# Substitutions in a minibinder against a Sphaerochaetaceae AIG2-like protein

Our target was the gamma-glutamylcyclotransferase AIG2-like domain-containing protein from Sphaerochaetaceae.

Target sequence: MQCTNLFVYGSLLEGFFNYEKTLVGKVITCVPAKVRGNLFHQSKKGYPALVAGEDWVYGELLALSHIEENLPLLDQVENYYGEGQANEYDRILKKVFVPSQNCYIEAYVYWYGLDDLGKENNPVIYLADGNWRSFMLTRQ

Starting binder sequence: SRAFKRAENLAYIFFRGGLTDEEVKRKSRGFLDAEGVNDQVSEEALDRMLAATKARVEREAAQ

The two are predicted to dock like this:
Amino acid sequence: MQCTNLFVYGSLLEGFFNYEKTLVGKVITCVPAKVRGNLFHQSKKGYPALVAGEDWVYGELLALSHIEENLPLLDQVENYYGEGQANEYDRILKKVFVPSQNCYIEAYVYWYGLDDLGKENNPVIYLADGNWRSFMLTRQ
Amino acid sequence: SRAFKRAENLAYIFFRGGLTDEEVKRKSRGFLDAEGVNDQVSEEALDRMLAATKARVEREAAQ
């Protein structure tokens, strides 16, 4: 593996539950970033789903130390078992825009891999502003 | 196809979210383009899918 960048937009954001489980002490740099997609909150699961689309989805670009240790742990949390498997999230390389640097940077992104969004067993809320942190901070 | 079925599911979510016909159609084309299959879906097929999906949302809201 050559890429050491991860784009986070949900429970892996600093201050949320999966960051504490996986990323503490492992982040070299963290800057605001955005990627093209459509973002939903999964009401029963309590964390977001990112799929293909043309909205801006806001998050953070993380440069990670020791990528060989980090990716297996992240994959476990995201239920990614490998290409072609029954994954909850797929880990895919994407170009991510970094406004502070006015450029695109390649990063891993966890994309929702199931076909159940908005079905009876997985109700969702469309996040038109593409910002899950804001959604979670204001839903109180 | 799987991509088209996913586009239908997303359109359902968008209509339930109160997006207009124009917004949902634009987002459906954007999704299909990002999946690399936009040229495989005619305007007629897309319009039929969106009309059926909107009607489904409206029937459910009337219950």

Every structure and outcome here was computed, with each effect drawn from a comparison of predicted complexes and none from a measurement.

## 1. Tyr12→Phe

We began in the binder's first helix, where Tyr12 only grazed the target's Gly118. The Tyr12→Phe variant was predicted to associate with the target about as readily as its parent, the starting design.

Phenylalanine made the same faint contact. The two side chains differ by just a hydroxyl group, which apparently did little for the interface. We kept the tyrosine.

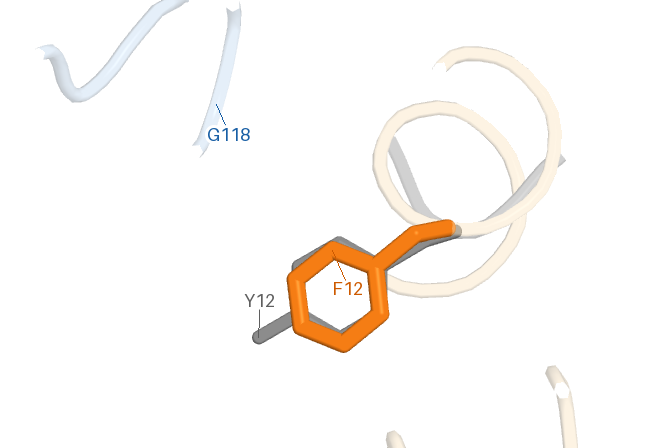
Tyr12→Phe near Gly118, with the old side chain in gray, the new one in orange and the target's residues in blue. The close-ups each come from a single predicted structure, whose polar contacts are dashed; the discussion ignores those that don't recur across predictions.

## 2. Leu19→Glu

Leu19, in the loop after the binder's first helix, rested against the target's Tyr126. In the Leu19→Glu variant, the binder's predicted hold on the target was far weaker.

The glutamate hardly reached Tyr126. The binder's Lys27 also lost its packing on that tyrosine and its salt bridge to the target's Asp55, and the binder's Asp33 was no longer near the like-charged Glu54 of the target. A carboxylate prefers water to an aromatic surface, so it probably broke up a hydrophobic contact that helped seat this part of the binder. Leu19 stayed.

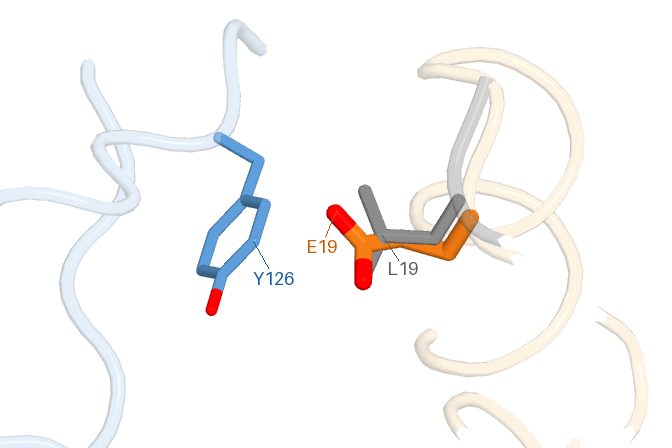
Leu19→Glu beside the target's Tyr126.

## 3. Ala34→Tyr

In the binder's second helix, Ala34 brushed the target's loop residues Ala52 and Gly53. The modelled binding of the Ala34→Tyr variant fell far short of the parent's.

The prediction did not settle on a reliable arrangement, so we had no new contacts to read. One possibility is that the helix lay too close to the loop to admit a large ring, but that remains a guess. The alanine was retained.

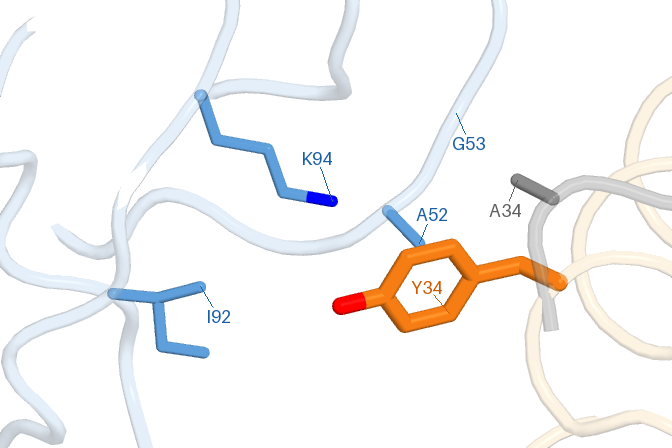
Ala34→Tyr with the target's Ala52, Gly53, Ile92 and Lys94.

## 4. Gly17→Gln

At the end of the binder's first helix, Gly17 had no consistent contact with the target. With Gly17→Gln, the binder was expected to bind more strongly.

The glutamine lay against the target's Ile125 and Tyr126 and formed a hydrogen bond to the backbone of Tyr126. Here was a strand within reach of a position that had no side chain. Glutamine likely suited it because its methylene groups can pack while its amide pairs with the backbone. This candidate became the parent.

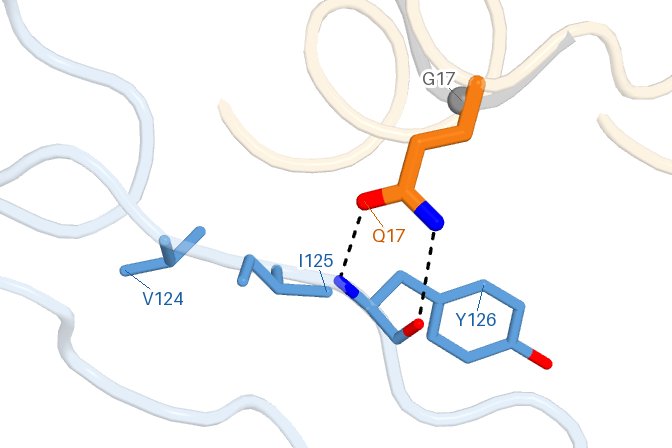
Gly17→Gln alongside the target's Val124, Ile125 and Tyr126.

## 5. Glu44→Ala

Next came the binder's third helix, where Glu44 made no lasting contact with the target. The Glu44→Ala variant was computed to associate about as readily as the parent.

Alanine found no partner either. Removing a charge away from the interface seemed to matter little, and the substitution was not carried forward.

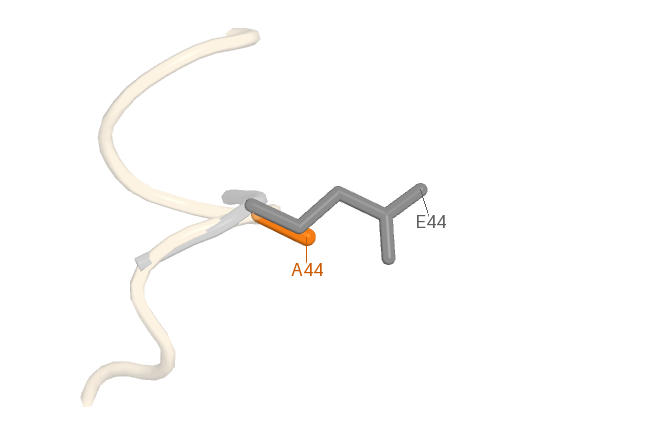
Glu44→Ala, with no target residue close enough to be drawn.

## 6. Arg6→His

Arg6, in the binder's first helix, packed against the target's Asp115, formed a salt bridge with it and donated a hydrogen bond to the backbone of Tyr112. In the Arg6→His variant, the predicted grip on the target was weaker.

Histidine only skimmed the target's Leu114 and Asp115. One turn away, the binder's Arg2 lost its own salt bridge to Asp115 and its hydrogen bond to the backbone of the target's Gly113. Histidine is shorter than arginine and mostly uncharged at neutral pH, so it probably could not anchor this end of the helix to the acidic loop. We kept Arg6.

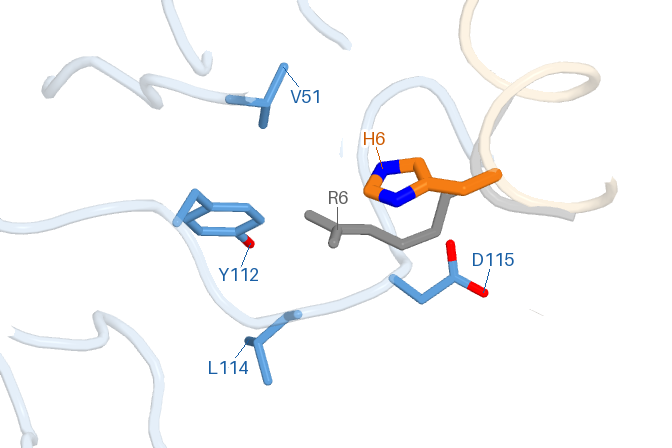
Arg6→His with the target's Val51, Tyr112, Leu114 and Asp115.

## 7. Arg2→Leu

Then there was the binder's Arg2 itself, which hydrogen-bonded to the backbone of the target's Gly113 and both packed and formed a salt bridge with Asp115. The Arg2→Leu variant's modelled binding roughly paralleled the parent's.

Leucine kept just a light touch on Asp115. The binder's Arg6 stopped packing on that aspartate but retained its salt bridge, and the binder's Asn9 gained a hydrogen bond to the backbone of the target's Leu117. Those interactions may have been enough to cover the loss. With no advantage to the leucine, Arg2 remained.

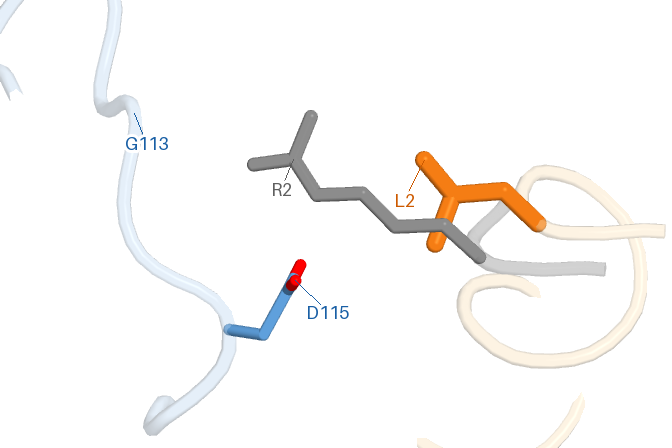
Arg2→Leu near the target's Gly113 and Asp115.

## 8. Lys27→Leu

Lys27, in the binder's second helix, made a salt bridge to the target's Asp55, and it packed against and hydrogen-bonded to Tyr126. Given Lys27→Leu, the binder was expected to bind about as strongly as before.

Leucine preserved the packing on Tyr126 and gave up both polar interactions. Elsewhere, the binder's Ala34 settled against the target's Gly53, while its Arg2 lost the hydrogen bond to Gly113. Covering the tyrosine may have been the more useful part of the lysine's role, since a salt bridge often gains little over leaving both charges in water. The parent kept its lysine.

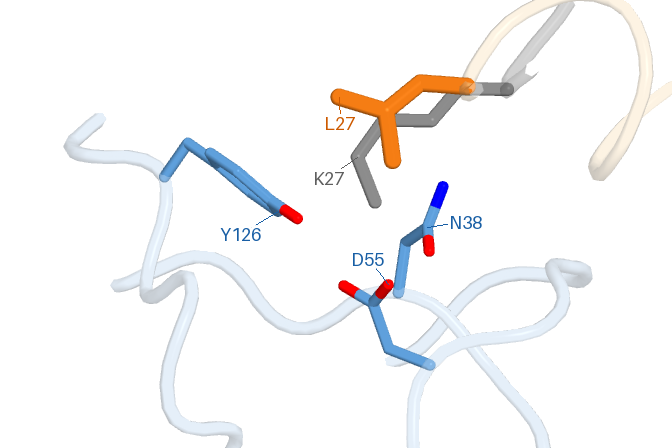
Lys27→Leu with the target's Asn38, Asp55 and Tyr126.

## 9. Phe14→Trp

Back in the binder's first helix, Phe14 lay against two aromatic residues of the target, Phe40 and Tyr126. The Phe14→Trp variant was predicted to associate more readily than the parent.

Tryptophan kept both contacts and also reached the target's Asn38. The larger indole ring probably covered more of this strand surface while preserving the aromatic packing already there. This candidate, carrying both Trp14 and Gln17, became the parent.

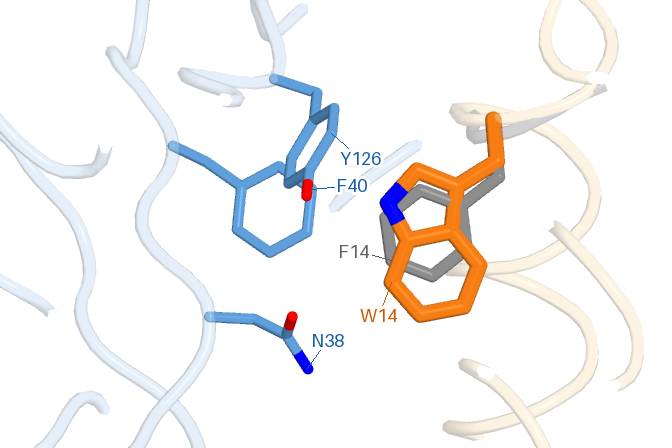
Phe14→Trp among the target's Asn38, Phe40 and Tyr126.

## 10. Glu22→Ala

Glu22 sat early in the binder's second helix, with no regular partner on the target. In the Glu22→Ala variant, the computed hold on the target was essentially unchanged.

The alanine also stayed clear of the target. Both residues sit comfortably in helices, and the interface apparently had no need of this charge. The substitution was set aside.

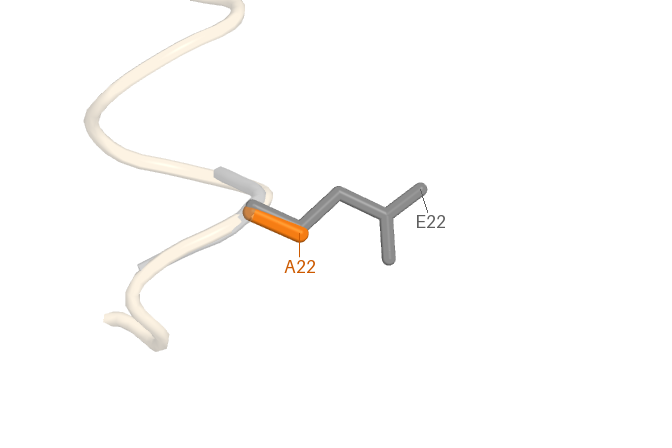
Glu22→Ala, with no target residue near enough to show.

## 11. Ala45→Thr

Ala45, in the binder's third helix, had no persistent contact with the target. The Ala45→Thr variant's predicted binding was on a par with the parent's.

Threonine added a hydroxyl and a branch, but presumably it was too distant for either to be useful, as it formed no steady contact. We stayed with alanine.

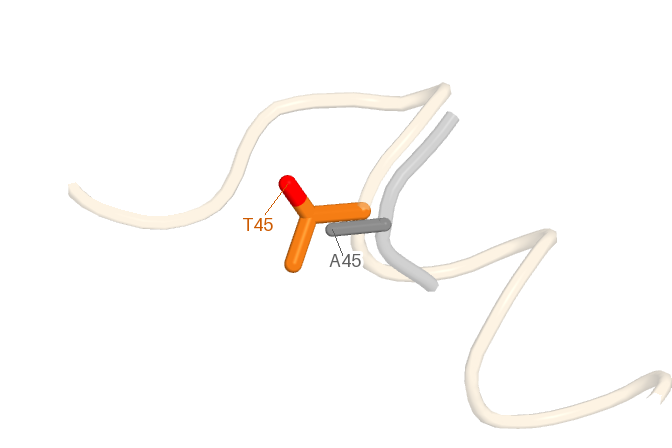
Ala45→Thr, with no target residue in drawing range.

## 12. Asn9→Val

In this parent, Asn9 of the binder's first helix made a hydrogen bond to the backbone of the target's Asp115. With Asn9→Val, the binder was expected to bind less strongly.

Valine lost that bond and only grazed the target's Leu117. The binder's Arg6 gained a hydrogen bond to the backbone of the target's Leu114 but no longer packed on Asp115. A wholly nonpolar side chain may have been a poor neighbor for the polar backbone of this loop. Asn9 was retained.

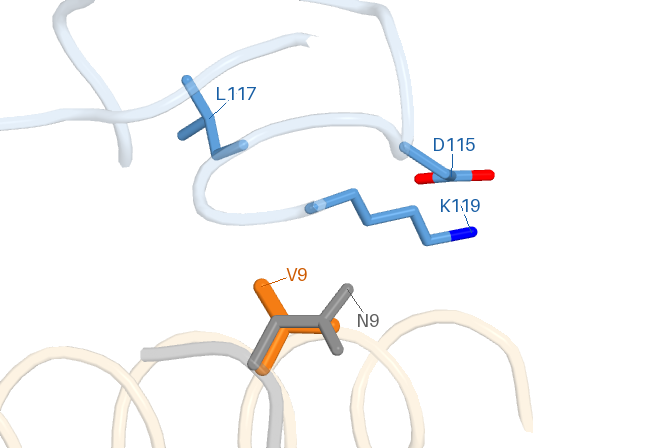
Asn9→Val near the target's Asp115, Leu117 and Lys119.

## 13. Asn9→Thr

At the same binder position, threonine then replaced the asparagine that bonded to the backbone of the target's Asp115. The Asn9→Thr variant was modelled as associating about as readily as the parent.

Like valine, threonine lacked the hydrogen bond and just brushed the target's Leu117, and the binder's Arg6 again lost its packing on Asp115. So the missing bond alone could not account for the valine result. Threonine has nearly valine's shape with a hydroxyl in place of one methyl, which suggests that polarity mattered, although the contacts did not show how. The parent was unchanged.

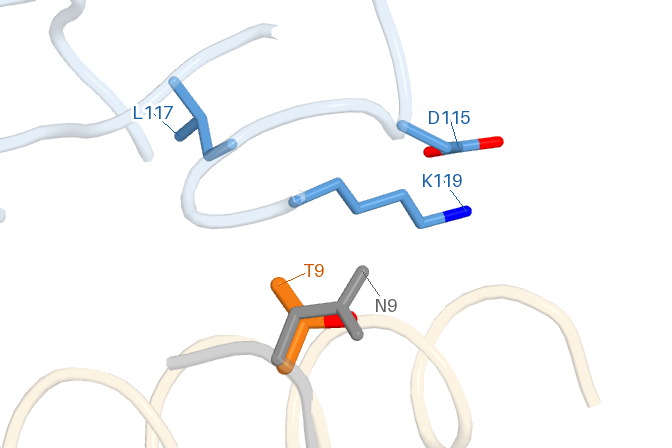
Asn9→Thr near the target's Asp115, Leu117 and Lys119.

## 14. Ala3→Leu

Near the start of the binder's first helix, Ala3 had no stable contact with the target. In the Ala3→Leu variant, the predicted hold on the target stayed about the same.

Leucine did not engage the target either. The binder's Arg6 traded its packing on the target's Asp115 for a hydrogen bond to the backbone of Leu114. The extra hydrophobic bulk seemingly had nothing to cover, and we kept Ala3.

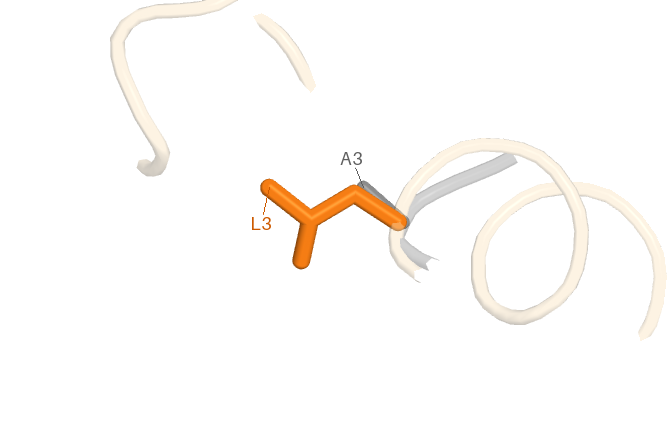
Ala3→Leu, with no target residue close enough to appear.

## 15. Arg2→Ile

We returned to the binder's Arg2, with its salt bridge and packing on the target's Asp115 and its hydrogen bond to the backbone of Gly113. The Arg2→Ile variant's modelled binding underperformed the parent's.

Isoleucine made no steady contact, and the binder's Arg6 lost its salt bridge to Asp115 as well. Recall that leucine, tried in an earlier parent, had left that second bridge intact. The likely difference was that Asp115 now had neither arginine as a charged partner. The contacts did not reveal why isoleucine disturbed Arg6, though its branch near the backbone suits a helix less well. Arg2 stayed.

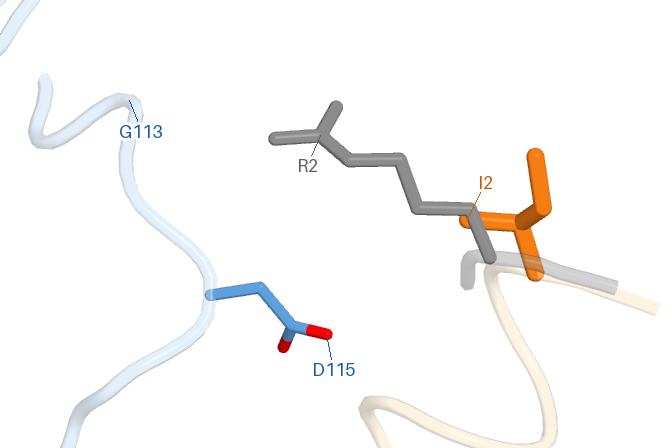
Arg2→Ile near the target's Gly113 and Asp115.

## 16. Arg16→Lys

Arg16, late in the binder's first helix, made no sustained contact with the target. With Arg16→Lys, the binder was expected to bind just about as strongly.

Lysine kept the positive charge and likewise found no partner, so there was probably little for the target to distinguish. The arginine was left in place.

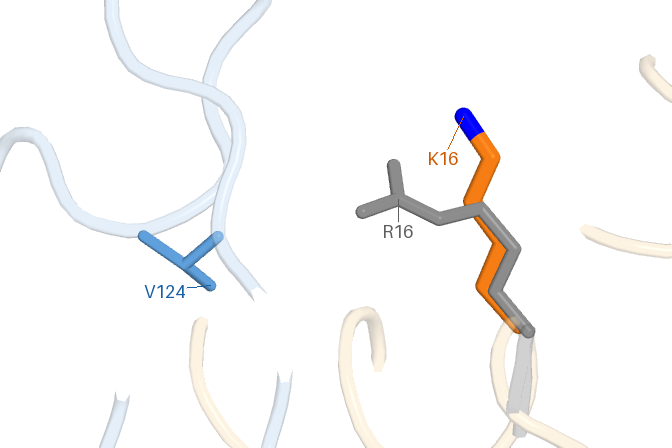
Arg16→Lys near the target's Val124.

## What the predictions favored

The best design overall was the Phe14→Trp/Gly17→Gln variant. Its interface was modelled with confidence, and it was predicted to bind far better than the starting design.

Final binder sequence: SRAFKRAENLAYIWFRQGLTDEEVKRKSRGFLDAEGVNDQVSEEALDRMLAATKARVEREAAQ

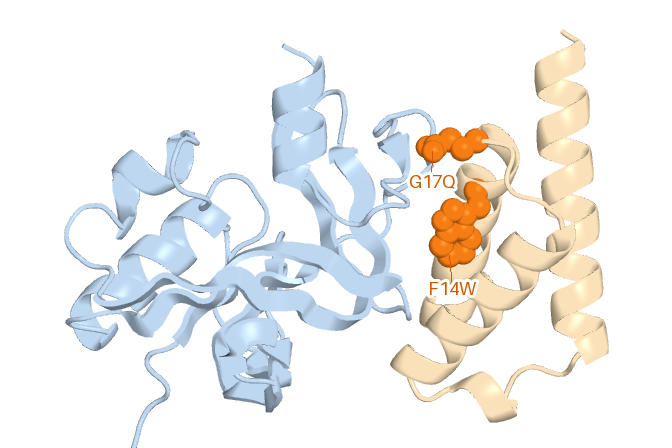
The whole final complex, with the target in pale blue, the binder in pale orange and the side chains of Phe14→Trp/Gly17→Gln as orange spheres.

Above all, the predictions favored covering the target's strands around Phe40 and Tyr126. That meant a large aromatic ring at binder position 14, a side chain at 17 able to pack and hydrogen-bond to the backbone, and a hydrophobic residue at 19. At 27, either lysine or leucine supplied packing on Tyr126. The binder's Leu10 and Ile13 also packed on Phe40, and its Phe31 and Glu35 on the target's Ala52, but these were never varied.

At the target's Asp115 loop, the predictions favored arginine at binder position 6, at least one salt bridge to the aspartate, and a small polar residue at 9. They argued against glutamate at 19, a bulky ring in place of Ala34, histidine at 6, valine at 9 and isoleucine at 2. Substitutions that left a position out of contact with the target, where it had been out of contact before, brought no predicted gain.